# A helical minibinder against the mannose-6-phosphate receptor

The starting design is a 92-residue helical minibinder, modelled against an MRH domain of the human cation-independent mannose-6-phosphate receptor.

Target sequence: VDCQVTDLAGNEYDLTGLSTVRKPWTAVDTSVDGRKRTFYLSVCNPLPYIPGCQGSAVGSCLVSEGNSWNLGVVQMSPQAAANGSLSIMYVNGDKCGNQRFSTRITFECAQISGSPAFQLQDGCEYVFIWRTVEACPV

Starting design: NLTYLQQGFILFDKSMEVFDEIEDEEEAYEIIAQWIADNIDIFDADVIVSFLEHVDEPEIYYDILKDKADELDEESRKKILDVFEKLLKKLQ

Predicted starting complex, target first:
Amino acid sequence: VDCQVTDLAGNEYDLTGLSTVRKPWTAVDTSVDGRKRTFYLSVCNPLPYIPGCQGSAVGSCLVSEGNSWNLGVVQMSPQAAANGSLSIMYVNGDKCGNQRFSTRITFECAQISGSPAFQLQDGCEYVFIWRTVEACPV
Amino acid sequence: NLTYLQQGFILFDKSMEVFDEIEDEEEAYEIIAQWIADNIDIFDADVIVSFLEHVDEPEIYYDILKDKADELDEESRKKILDVFEKLLKKLQ
């Protein structure tokens, strides 16, 4: 999908520097009973091969204890909020009860070369925070 | 005896290991393809198809595996041919 976005104030953003083709971005969470949950994330492009993450154009994948879950597919371009933060939504993941798994990545402009960090799980939605210079206006 | 998912993680882990060690993309693909050929008996064809349908340049893997097929036994060579037949159908 298109990796550039312009907010309502006319600021331009370009997340292409975070778009990868051969290696996914990785976030790890161990807060649930010490069990390791590894998240693989892409930006604008689908993920590379992640075993068990079925679907066309998967953007978010959870691997835990030898299982994999599609947490949403790449369908929408990044969105810019009025406060200058960027977000990506991946939806239509694997079945989660009567819903589907989804992922929200919130980007914050910062003068660092950051990576995604797991923030929380709200039911079927997985939320990540990503502080990075790539999220600053161009 | 291995499940498709177990086979998949063997392949995924090896590919990530190679990408961590080898900066040159073509060299990395050659190493991974040679390793697949050397270990072809571990993998069901569908696992290899799933891996290849997500790579950026599957043609490089095809060329390398095609060359290696002459060095493999008949059953392994048939598996490689089956992989590429299935991959072509998925890419149409």

Every structure and every effect on binding described here comes from computation, not experiment.

The binder meets the target mainly through helix 1. Its L5 and F9 rest on the target's loop residue P51, and F9 also reaches target V63 in a strand. Binder F12 lies among target Y40, Y49, I50 and P51. Farther along, binder M16 touches target K23 and P24, binder F19 lies against target R22 and K23, and binder D20 forms a salt bridge with that lysine. From helix 3, binder S50, F51 and H54 gather around target Y49.

Below, residues belong to the binder unless marked as the target's. Each trial is compared with the working design, the best one up to that point.

## Trial 1: F9L/K14Y/D20E

The prediction for F9L/K14Y/D20E is essentially unchanged binding. Leucine at position 9 keeps the contacts with target P51 and V63 and adds target G66, N67 and S68. Position 14 has no lasting contact with either side chain. E20 still touches target K23 but lacks the salt bridge.

Elsewhere, D13 gains a hydrogen bond to target Y40 and E25 a salt bridge to target R22, while F12, M16 and F19 each lose some packing. Gains and losses may cancel, and the starting design is retained.

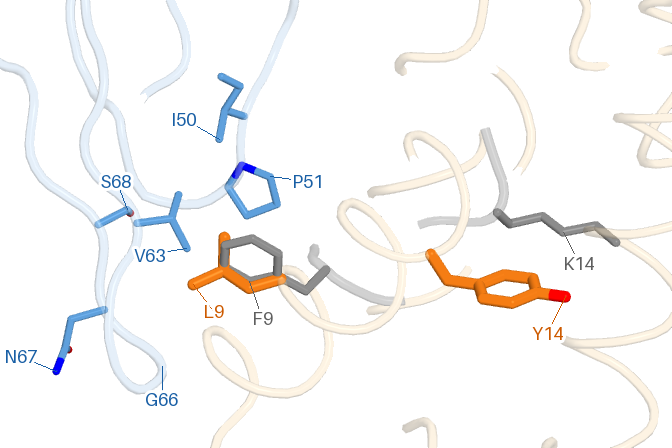
F9L and K14Y, with old side chains in gray, new ones in orange, and target I50, P51, V63, G66, N67 and S68 in blue. Only one of the repeated predictions is pictured each time, with dashes for its possible hydrogen bonds; some don't hold up in repeat predictions, and the text doesn't count them.

## Trial 2: S15Y/F19S

For S15Y/F19S, the model expects binding to rise. On helix 1, S15 has no stable partner, whereas the longer tyrosine reaches the backbone of target R22 and forms a hydrogen bond. Serine at position 19 gives up the phenyl ring's packing against that arginine but preserves a backbone hydrogen bond to it and contact with target K23. E23 and E25 also engage target R22, while M16 leaves target K23.

Moving the aromatic bulk one helical turn may let the binder fit more closely around the arginine, although neither substitution is tested alone. Both enter the working design.

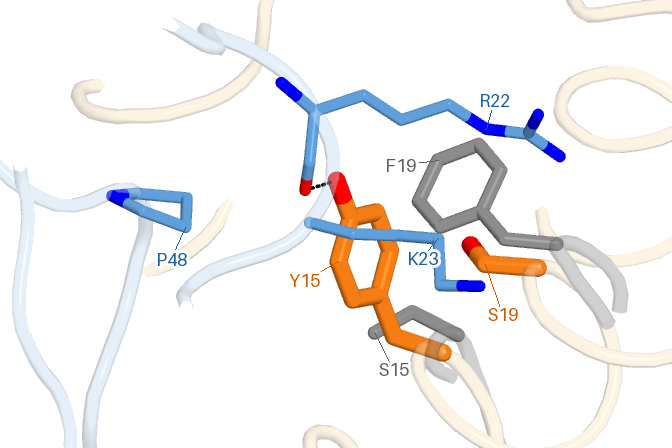
S15Y and F19S beside target R22, K23 and P48.

## Trial 3: E23D/S50D/E74D

Built from the working design, E23D/S50D/E74D is predicted to be a slightly stronger binder. On helix 3, S50 only grazes target Y49 at this stage, and aspartate rests against it more fully. In the loop after helix 1, E23D trades a backbone hydrogen bond to target R22 for a marginal contact. Position 74, on helix 5, makes no consistent contact.

Better packing against the tyrosine could account for the small gain, but the effects cannot be separated. All three substitutions are carried forward.

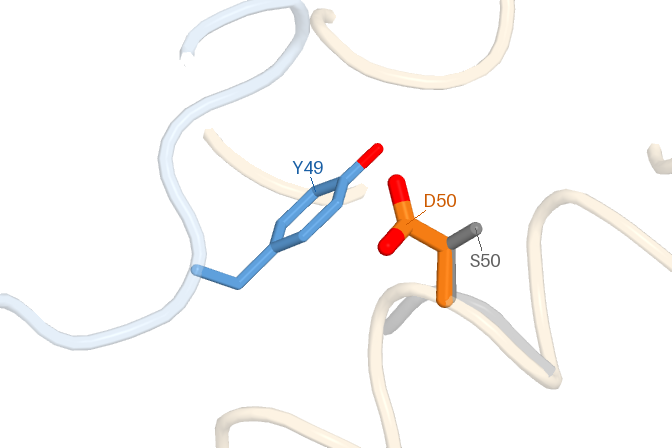
S50D next to target Y49.

## Trial 4: F9L/S19H/D20W

The computed verdict on F9L/S19H/D20W is much worse binding. L9 again extends toward target G66 and N67. H19 loses serine's hydrogen bonds to target R22 and makes a backbone hydrogen bond to target K23 instead. W20 also contacts that lysine but cannot reproduce aspartate's salt bridge. Y15 loses its hold on target R22, and new salt bridges from D23 and E25 do not compensate.

Because F9L also appears in the neutral first trial, the likelier cause is that bulk at positions 19 and 20 disturbs the fit around the arginine. The variant is set aside.

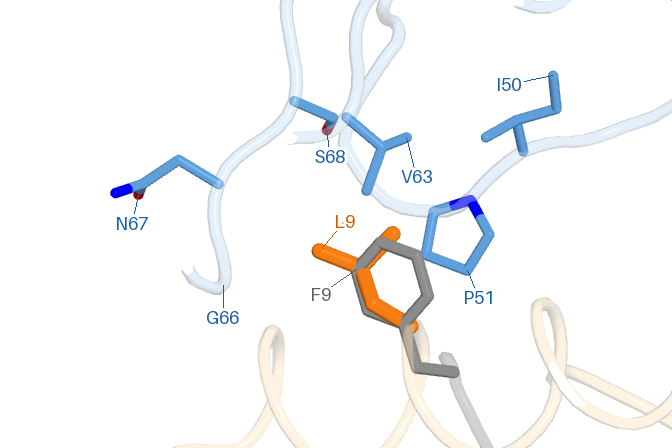
F9L with target I50, P51, V63, G66, N67 and S68.

## Trial 5: F12K/D23E

With F12K/D23E, binding is expected to fall sharply. The variant cannot be placed reliably on the target, so its new contacts are unknown. D23E merely restores an earlier loop residue, which directs suspicion to F12K. A flexible, charged lysine is probably a poor replacement for a phenyl ring amid target Y40, Y49, I50 and P51. Neither substitution is kept.

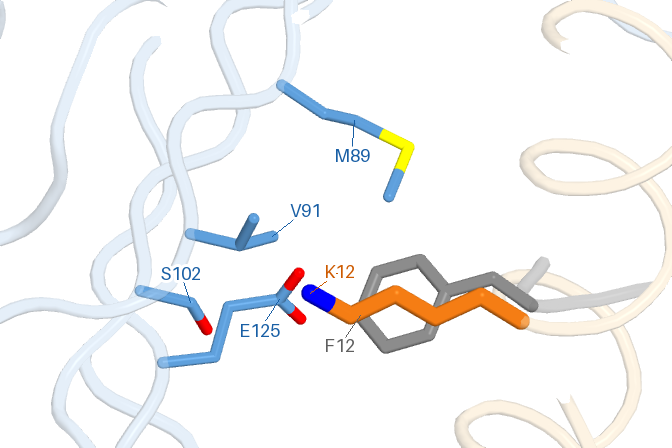
F12K, with the old binder laid onto the new pose and target M89, V91, S102 and E125 drawn.

## Trial 6: F12S/S19Q

Made from the same working design, F12S/S19Q is modelled as a far weaker binder. Its position on the target is uncertain. Serine is small and polar, and presumably leaves the hydrophobic patch beneath F12 uncovered. Glutamine may also upset the hydrogen bonds between S19 and target R22, so either substitution could contribute. The working design stands.

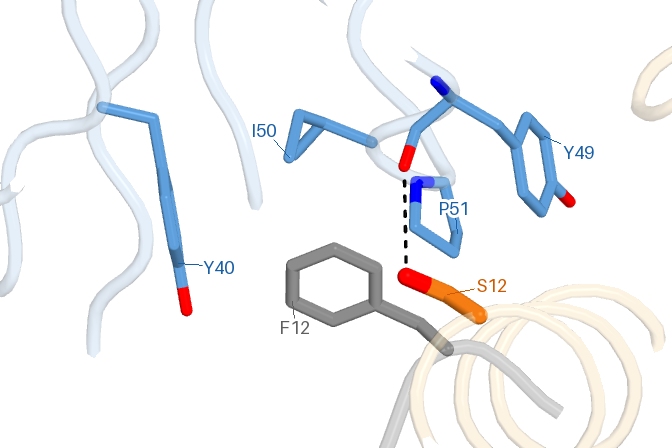
F12S with target Y40, Y49, I50 and P51.

## Trial 7: F9L/F12W/A28D

The forecast for F9L/F12W/A28D is much poorer binding, and no dependable arrangement of the complex emerges. Tryptophan keeps position 12 aromatic but may be too large for the site, especially when the neighbouring F9 on target P51 also changes. On helix 2, A28D puts a charge where alanine just brushes target R22. The trial does not distinguish these possibilities, and all three substitutions are dropped.

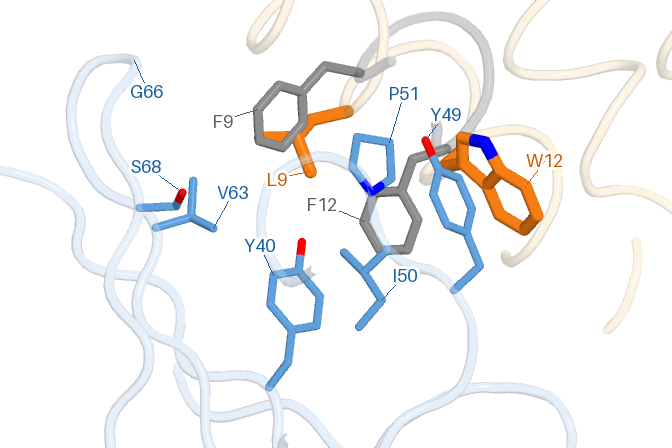
F9L and F12W among target Y40, Y49, I50, P51 and V63.

## Trial 8: D13E/I22V

For D13E/I22V, the model expects binding to fall. Position 13 on helix 1 has no persistent contact before or after, and loop position 22 keeps its backbone hydrogen bond to target R22. The differences appear nearby: S19 loses its backbone hydrogen bond to target R22 and its packing against target K23, while M16 and D20 gain packing on that lysine.

These conservative substitutions may shift the end of the helix, although their own contacts do not explain the loss. The pair is not adopted.

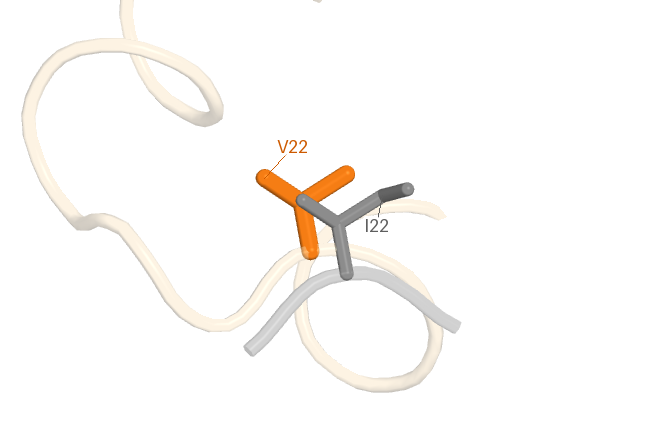
I22V, with no target residue close enough to be drawn.

## Trial 9: M16L/D20F/H54Y

Derived from the working design, M16L/D20F/H54Y is computed to bind far more weakly. Without a trustworthy pose, only the old contacts offer guidance. M16 rests on target P24, D20 pairs with target K23, and H54 on helix 3 both packs against target Y49 and shares a main-chain hydrogen bond with it.

Phenylalanine cannot form the salt bridge, and the branched leucine and larger tyrosine may fit their sites less well. The working design is unchanged.

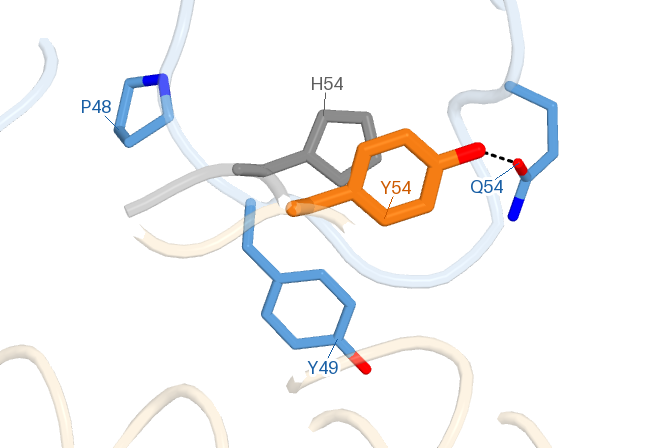
H54Y near target P48, Y49 and Q54.

## Trial 10: I22V/E30K/E57M

The prediction for I22V/E30K/E57M is slightly better binding. V22 retains the backbone hydrogen bond to target R22. Neither position 30 on helix 2 nor loop position 57 holds a regular contact before or after, so the contacts leave the gain unexplained.

I22V also occurs in the unfavorable eighth trial, which shows how little a combined result says about one of its parts. All three substitutions join the working design.

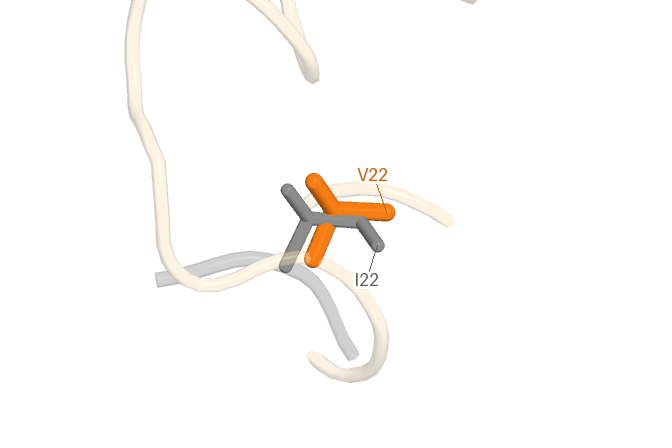
The I22V site, with no target residue within drawing distance.

## Trial 11: L5K/F9M/D56G

With L5K/F9M/D56G, modelled binding drops steeply, and the binder's placement is unreliable. L5 and F9 ordinarily cover target P51, a nonpolar ring that probably suits leucine and phenylalanine better than charged lysine and flexible methionine. In the working design, D56 lies against target V21, and glycine removes that side chain and may loosen the loop. None of the three is retained.

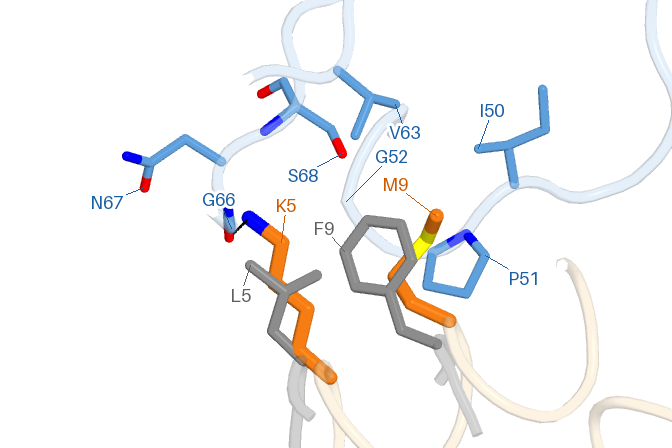
L5K and F9M with target I50, P51, G52, V63, G66, N67 and S68.

## Trial 12: G8T/F9L/D56V

Built on the working design, G8T/F9L/D56V is predicted to be much the weaker binder. No convincing pose is found. G8 on helix 1 lightly touches target Y49 and P51, so a branched threonine could obstruct the helix's approach. F9L alters the adjacent packing, and D56V changes the residue facing target V21. No single cause is established, and the variant is discarded.

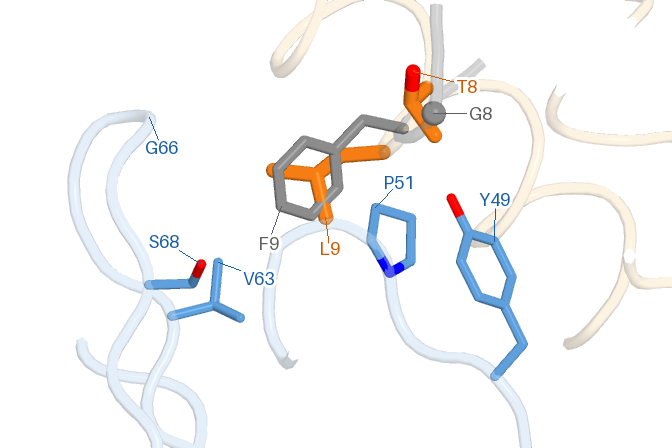
G8T and F9L beside target Y49, P51, V63, G66 and S68.

## Trial 13: G8M/K86E

The computed outlook for G8M/K86E is far worse binding, with the geometry of the complex unresolved. K86 on helix 5 has no sustained target contact, whereas methionine adds a long side chain where G8 skims target Y49 and P51. Crowding at position 8 is the simpler inference, although the charge reversal could also matter. Neither substitution is carried forward.

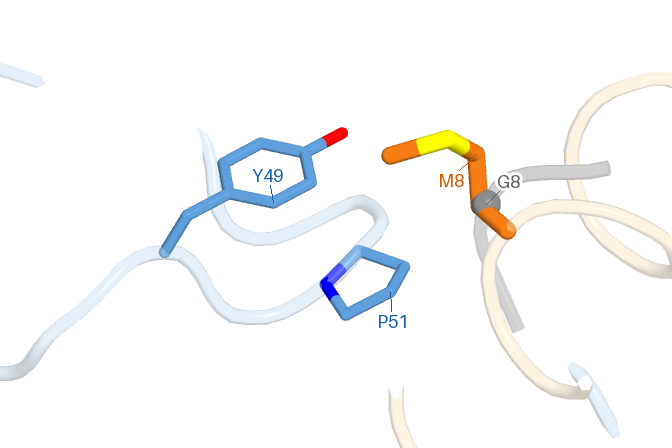
G8M next to target Y49 and P51.

## Trial 14: G8M/Y15D

For G8M/Y15D, the model expects a large fall in binding and offers no reliable pose. Besides the possible crowding at position 8, the variant removes the tyrosine that lies against target R22 and hydrogen-bonds to its backbone. Aspartate complements arginine's charge but is probably too short to replace those contacts. The working design is retained.

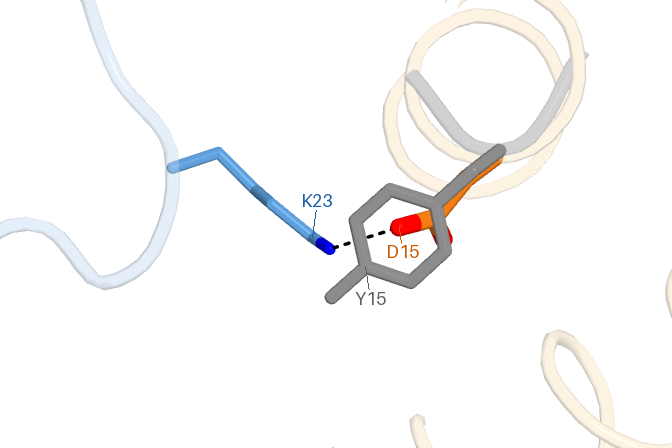
Y15D, with the old binder laid onto the new pose and target K23 drawn.

## The resulting design

The best design overall is the one from trial 10: NLTYLQQGFILFDKYMEVSDEVDDEEEAYKIIAQWIADNIDIFDADVIVDFLEHVDMPEIYYDILKDKADELDDESRKKILDVFEKLLKKLQ

It carries S15Y/F19S/I22V/E23D/E30K/S50D/E57M/E74D and is predicted to bind far better than the starting design. Its interface is modelled with moderate confidence.

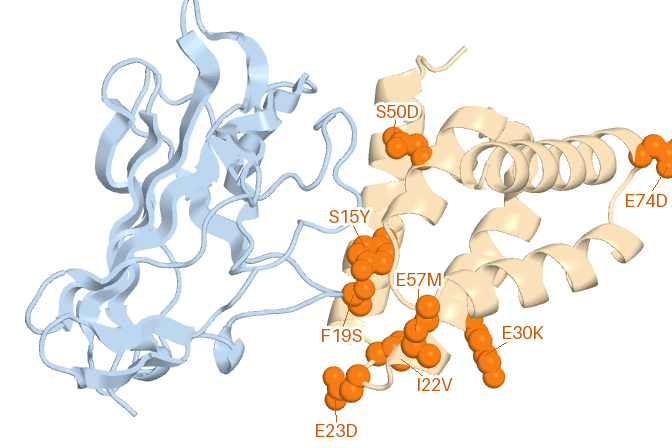
The whole final complex, with the target pale blue, the binder pale orange and side chains that differ from the start as orange spheres.

## What this target wants from a binder

The predictions favor a hydrophobic face on helix 1, with L5 and F9 over target P51 and F12 among target Y40, Y49, I50 and P51. Leucine at position 9 appears tolerable in one combination. Every variant that replaces F12 or enlarges G8 fares much worse, though always alongside other substitutions. On helix 3, D50, F51 and H54 supply the packing around target Y49, while M16 and D56 cover target P24 and V21, respectively.

Around target R22, the predictions favor a tyrosine at position 15 paired with a small serine at 19, supported by backbone hydrogen bonds at 22 and 23 and packing from E25 and Y29. Aspartate is a reasonable choice at 20, although its salt bridge to target K23 is not among the final contacts. The predictions argue against combinations that put bulk at 8, 19 or 20, introduce charge at 5 or 12, or remove the aromatic ring at 12 or 15.